Designing a Minibinder for the Esterase YqiA

The target is the esterase YqiA from Gammaproteobacteria.

Target sequence: MQYVVIYLHGFLSSPQSQKATQTLEFVRANYPNLAIEIPQLANYPHEAVKNIELCIAKHKGKKLRFIGSSLGGFLSTYMVEKYSGKAVLINPAVRPFELLGDFLGEHINPYTGQPFLLENSHIEELRQLDTPTLDPKSDYWVLLQTADETLDYRQAETKYQDYKVTIEQGGDHSFQDFQRFLPDIFRFLLQD

Starting binder sequence: MDWLEALLKILRSMMIEVFEKMKNSDSDEDSKDLEELFEILQKMYIKISRILKKERKKEEKKN

A model of the two together, with the target as the first chain:
Amino acid sequence: MQYVVIYLHGFLSSPQSQKATQTLEFVRANYPNLAIEIPQLANYPHEAVKNIELCIAKHKGKKLRFIGSSLGGFLSTYMVEKYSGKAVLINPAVRPFELLGDFLGEHINPYTGQPFLLENSHIEELRQLDTPTLDPKSDYWVLLQTADETLDYRQAETKYQDYKVTIEQGGDHSFQDFQRFLPDIFRFLLQD
Amino acid sequence: MDWLEALLKILRSMMIEVFEKMKNSDSDEDSKDLEELFEILQKMYIKISRILKKERKKEEKKN
């Protein structure tokens, strides 16, 4: 029917990242009438949620479809569980609030040049977005590369075991050769 | 500890510079090389951030 695809980038990333850019170019070339949103997510979790909810509100009445990478995968799952829909998750973070403590302190987003300060309160913001159980009616496709040096892919394999999971040997956290999957990703997302 | 902080500072600057070069690249081949370099720098940034956190925990236990 009518869909909106919302691409959610990861930590220290941007709509100008390679995977986001490849996704937008693919849509423009193959689905020119498809609504697609690739918002710049705020560096802080609750603000990032507000960015996503504005995208959702602009497309009231459309079926929600997410593509989420890393932290964006964690946020995509939160959105599907809250608002219904389908998501493709690329090397998703499962419990990022257990890892964010490694990154407390000052950072600069290399795409935007914006400085920001991660504090313990932001870890708690992420924890509030956890989805410890998933609705059986939700529909996920999880793409994992086993050599992901940042995240343990087995956490995602376990969390999403009752859904579609593709595991490639090798690769890395960026998900090497991502664009190979774009045709299949959109066939999955653009159906009920 | 100070050397790890210095490395993170350098990596932030390098990532910003590489991204600016990517935006201004006229060649698909040059853009691909810069994208690969950017990914390497991000991996280093994440790794060093985690090492720095471990070192700070060691220092906190000594107090």

Every structure here is a prediction, and whether a substitution strengthens, weakens or maintains binding is decided by computation, not measurement.

Problem: The starting binder is our baseline, the best design so far. How does it respond to K23S in its first helix with K43R, I46F and R50K in its second?

Solution: The calculation strongly disfavors this step. In the baseline, K43 forms a salt bridge with target D172, I46 rests on target F103, and R50 pairs with target D102 while hydrogen-bonding to the backbone of target T150. K23 has no lasting contact. The variant cannot be placed reliably, and no single substitution can be blamed.

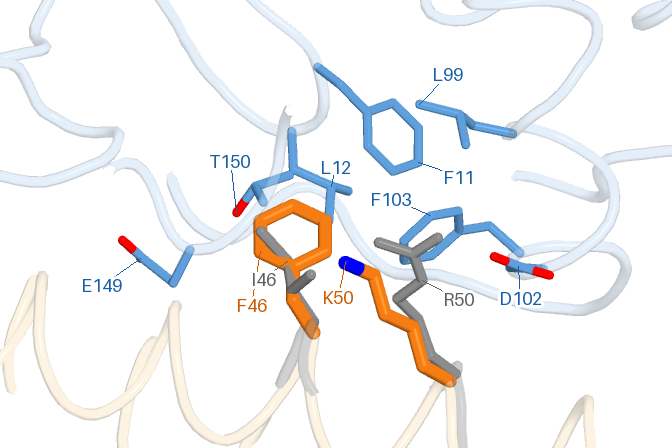
I46F and R50K, overlaid on the earlier design's pose near target D102, F103 and T150, with old side chains gray, new ones orange and target residues blue. Each close-up shows one of several predicted models, with close polar atoms joined by dashes; the text goes by what most predictions agree on, which may be fewer bonds.

Problem: What does F38M, in the binder's second helix, do?

Solution: Predicted binding is essentially unchanged, so the baseline stays. The phenylalanine lies against target P110 and Y111, whereas methionine keeps only Y111. Binder Q42 gains a hydrogen bond to the backbone of target L12, which may compensate.

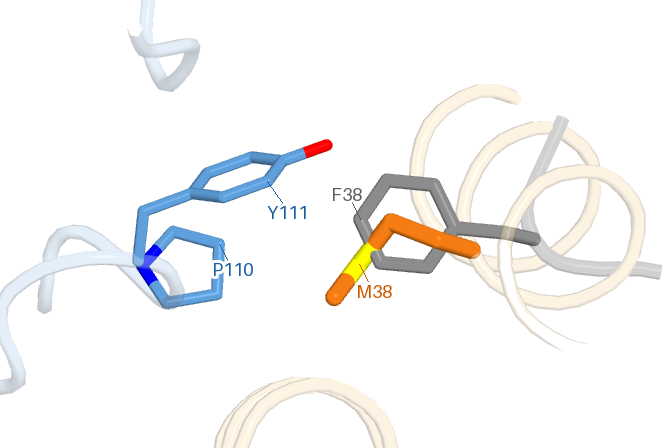
F38M beside target P110 and Y111.

Problem: What about M15N, in the first helix?

Solution: The modelled interaction gets weaker, and we keep methionine. M15 packs against target P110, and with asparagine the binder's placement becomes uncertain. A short polar amide is probably a poor partner for proline's nonpolar ring.

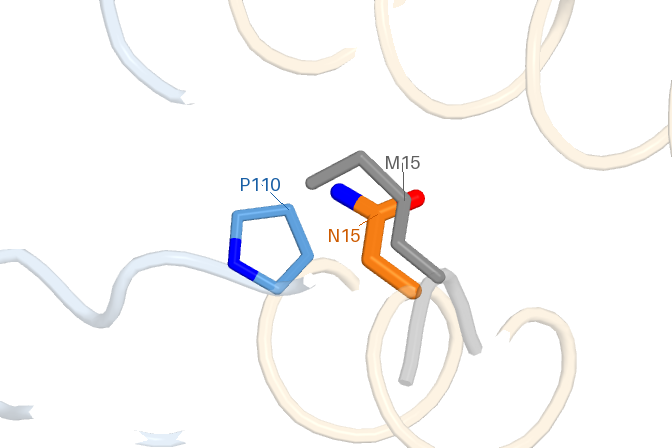
M15N beside target P110.

Problem: How does R50K fare alone?

Solution: It is predicted to bind far more weakly and is dropped. No dependable pose emerges, although the positive charge remains. Arginine's broad guanidinium group can engage both target D102 and the T150 backbone, which lysine's single amino group may struggle to do in this baseline.

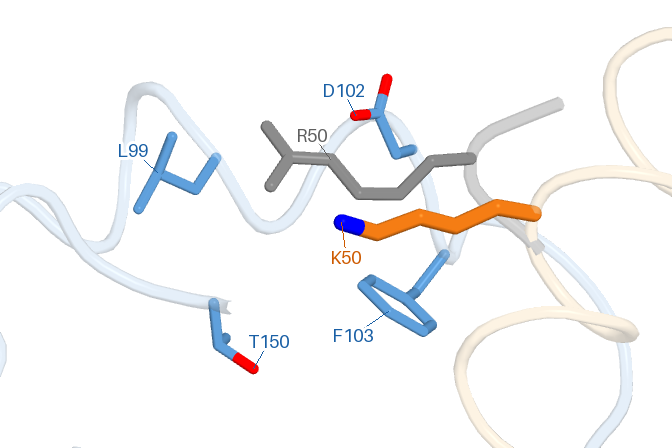
R50K among target L99, D102, F103 and T150.

Problem: And R50Q?

Solution: The calculation disfavors it, though less severely, so arginine stays. Glutamine can donate hydrogen bonds, but it is shorter and has no charge for a salt bridge with target D102. The pose is again uncertain, leaving the milder penalty unexplained.

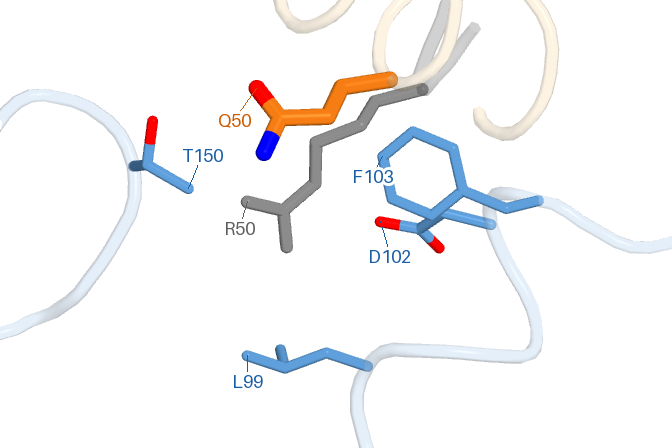
R50Q near target D102, F103 and T150.

Problem: What happens with K53N, further along the second helix?

Solution: The modelled interaction gets stronger, and N53 enters the baseline. The lysine only leans on target D102, with no salt bridge. Asparagine keeps that contact and adds a hydrogen bond, suggesting that a short amide fits this spot better.

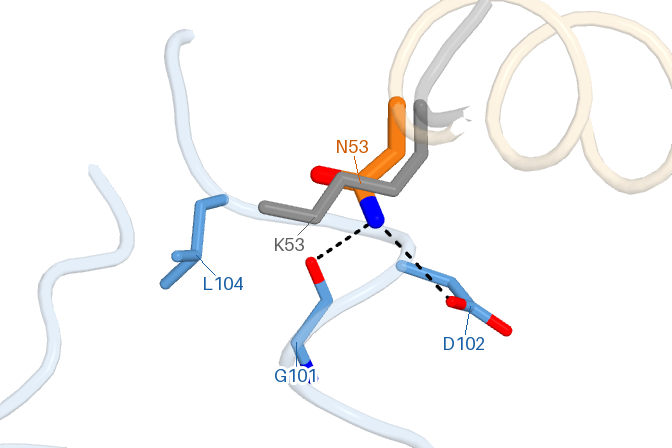
K53N near target G101, D102 and L104.

Problem: How do E39K, I46N, R50E and R56M fare together?

Solution: This variant is predicted to bind much more weakly and is discarded. In the baseline, E39 hydrogen-bonds to target S174 and Q176, and R56 only grazes target L104. The variant has no trustworthy pose. Plausibly, E50 repels target D102 and polar N46 suits target F103 poorly, but neither is tested alone.

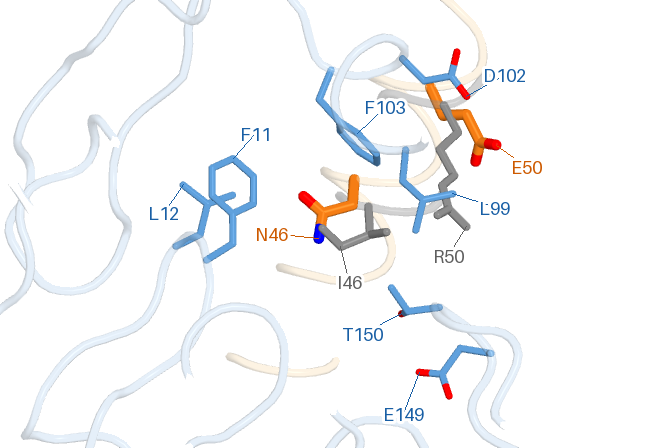
R50E and I46N near target D102, F103 and T150.

Problem: What follows from I16M, E35D, I46K and R50Y?

Solution: The modelled interaction gets far weaker, so none is kept. Before the change, I16 packs on target P110 and E35 hydrogen-bonds to target Q18; afterward, the binder cannot be positioned with confidence. A charged K46 beside target F103 is one suspect, and losing arginine at 50 is another.

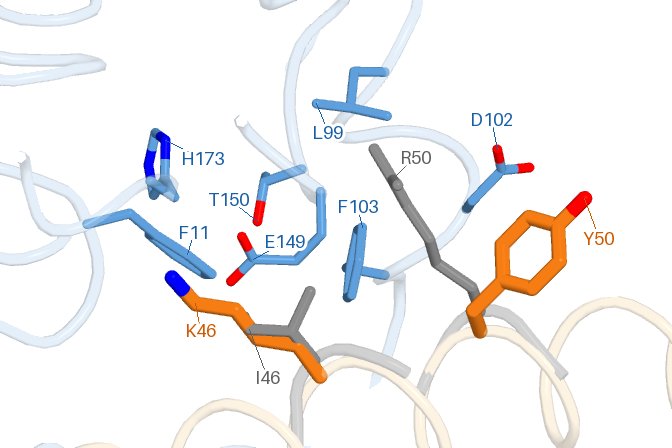
R50Y and I46K near target F11, D102 and F103.

Problem: What does R50Y do by itself?

Solution: It is heavily disfavored by the calculation, and the baseline stands. Tyrosine still packs against target D102 and F103, but the salt bridge and the hydrogen bond to target T150 vanish. Binder K57 picks up a salt bridge with D102, apparently too little to compensate. Filling the space at 50 seems insufficient.

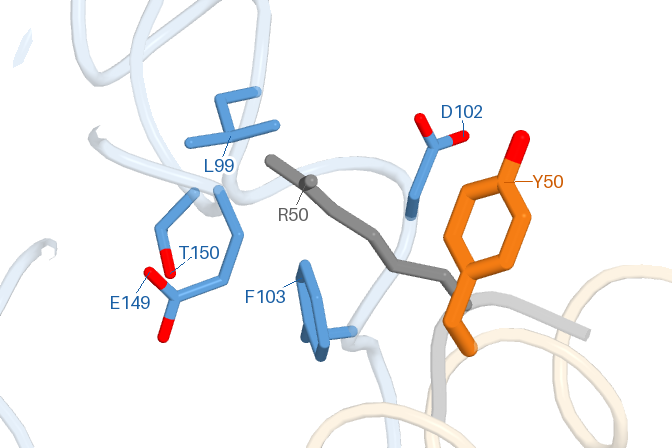
R50Y beside target D102, F103 and T150.

Problem: What is the effect of I16L, E39S, K43E and I46V?

Solution: Predicted binding is much weaker, no convincing pose is found, and we set the variant aside. K43 normally lies against target E149 and pairs with target D172, so glutamate there would face like charges. Repulsion is a reasonable guess, though the changes facing target P110, Q176 and F103 may also contribute.

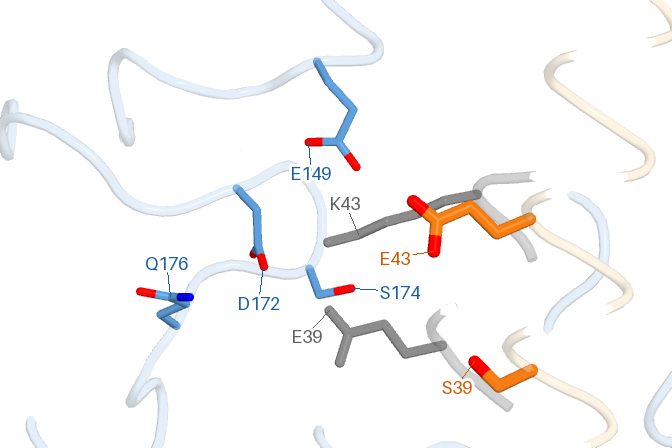
K43E and E39S near target E149, D172, S174 and Q176.

Problem: How about Q42Y, K43R, R50V and K57R?

Solution: The calculation strongly disfavors the set, and it is not retained. In the baseline, Q42 just brushes target L12 and Y111, and K57 scarcely reaches target D102. Valine at 50 cannot supply arginine's polar bonds, but with no reliable pose and several substitutions, the cause remains open.

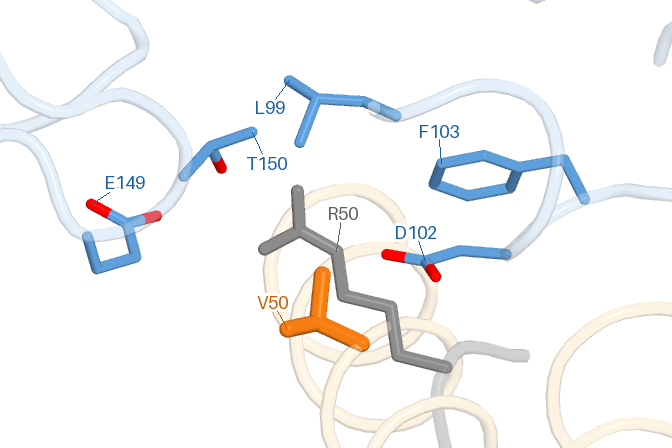
R50V near target D102, F103 and T150.

Problem: What comes of R12Q, E35Q, F38M and R50K together?

Solution: The modelled interaction holds about level, so the baseline is unchanged. Q12 moves a hydrogen bond from the backbone of target E106 to that of target I108. Q35 packs on target Q18 without the former hydrogen bond, and M38 again gives up target P110. K50 lies against target D102 and F103 but lacks arginine's polar bonds.

The cost of R50K thus depends on context. The accompanying substitutions, or the N53 acquired since its solo test, may offset it.

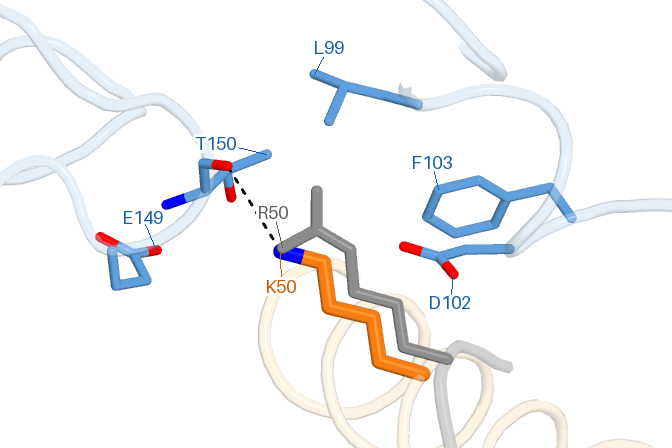
R50K beside target D102, F103 and T150.

Problem: What does E35Q do alone?

Solution: The binder is predicted to bind more tightly, and Q35 joins the baseline. A hydrogen bond to target Q18 gives way to simple packing, so the contacts do not explain the gain. A neutral amide may be cheaper to strip of water than a carboxylate.

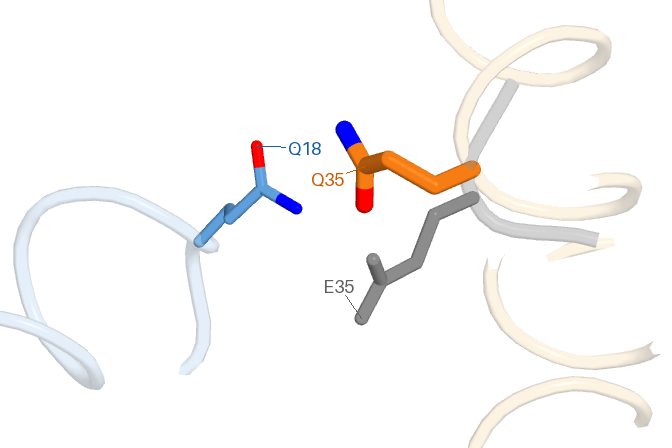
E35Q beside target Q18.

Problem: What about the same exchange one helical turn along, E39Q?

Solution: The calculation shows no real preference, and the baseline keeps E39. Glutamine removes a negative charge near target D172, preserves the hydrogen bond to target Q176 and adds one to target Q18. These attractive-looking changes bring no clear gain here.

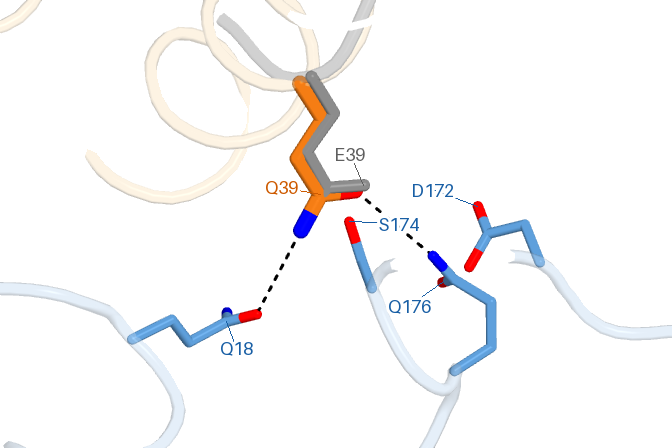
E39Q among target Q18, D172, S174 and Q176.

Problem: How does N53I fare?

Solution: The modelled interaction gets much weaker, and asparagine remains. N53 sits against target D102, although its hydrogen bond is not evident in this baseline. With isoleucine the pose becomes doubtful. A branched, nonpolar side chain probably suits this acidic neighbor less than either asparagine or lysine.

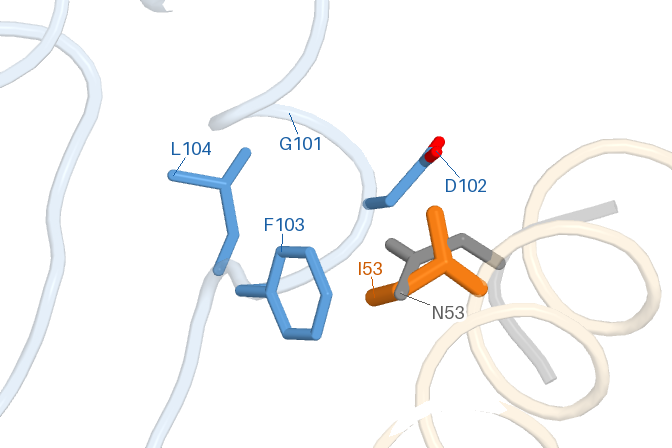
N53I near target G101, D102, F103 and L104.

Problem: And the adjacent substitution, K54H?

Solution: Predicted binding stays about the same, so it is not adopted. K54 has no persistent target contact, and histidine only skims target D102. Binder K57 gains a salt bridge with D102, without evident benefit. Position 54 appears peripheral.

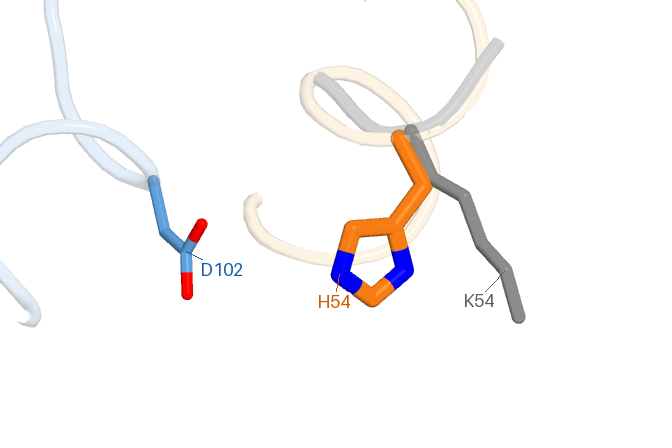
K54H near target D102.

Problem: What do R12Q, E36R, E39Q and I46F do in combination?

Solution: The calculation favors this step, and all four enter the baseline. Q12 hydrogen-bonds to the backbone of target I108 and packs against it, releasing target E106 and H107. Position 36 has no steady contact before or after. Q39 sheds the charge near target D172, hydrogen-bonds to target Q18 and Q176, and touches target S174. F46 reaches target F11 as well as F103, while binder R50 stops packing on target D102 but keeps its salt bridge.

The extended aromatic packing is a plausible contributor, but I46F is never isolated and also appears in the disfavored first step. E39Q alone is neutral. The credit belongs to the combination.

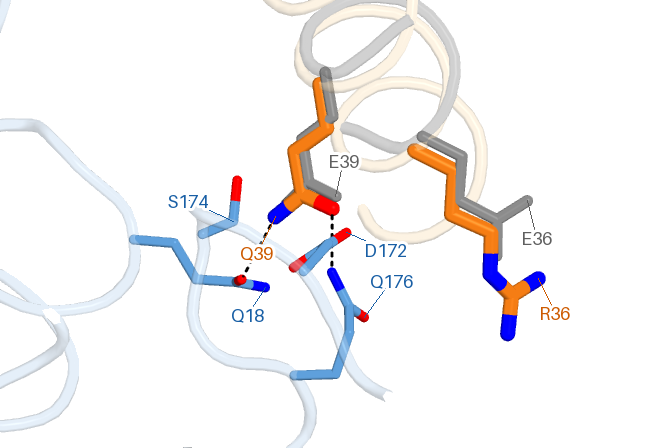
E39Q and E36R, with target Q18, D172, S174 and Q176.

This baseline is the best design overall. It carries R12Q, E35Q, E36R, E39Q, I46F and K53N, has a confidently modelled interface, and is predicted to bind far more tightly than the starting binder.

Final binder sequence: MDWLEALLKILQSMMIEVFEKMKNSDSDEDSKDLQRLFQILQKMYFKISRILNKERKKEEKKN

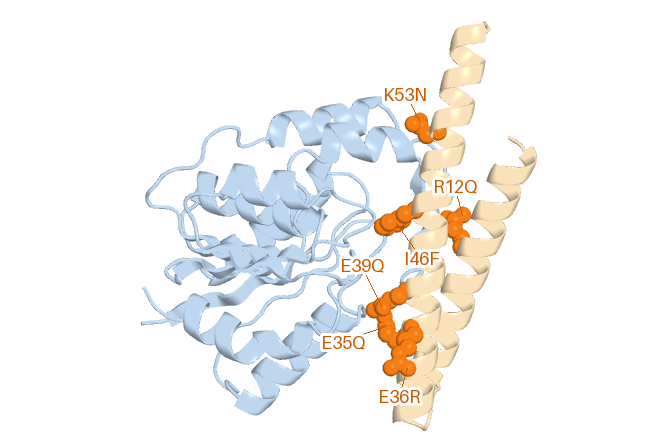
The final complex, with the target pale blue, the binder pale orange and side chains that differ from the start as orange spheres.

What does this target want from a binder? Around target D102, the predictions favor arginine at binder position 50 and a small polar amide at 53, with K57 adding a salt bridge. They retain a positive charge at 43, facing target E149 and D172.

The modelled nonpolar contacts come from binder M15, I16, F19 and F38 around target P110 and Y111, and from F46 against target F11 and F103. Binder Y45 packs on target L12 and H107, and S49 on F103, though neither is varied. A neutral amide is favored at 35, beside target Q18, while the glutamines at 12 and 39 are favored only as part of a combination.

The predictions argue against replacing R50, even with lysine unless other changes compensate, and against asparagine at 15 or isoleucine at 53. More tentatively, since the evidence comes from combined substitutions, they discourage acidic residues at 43 or 50 and polar or charged ones at 46.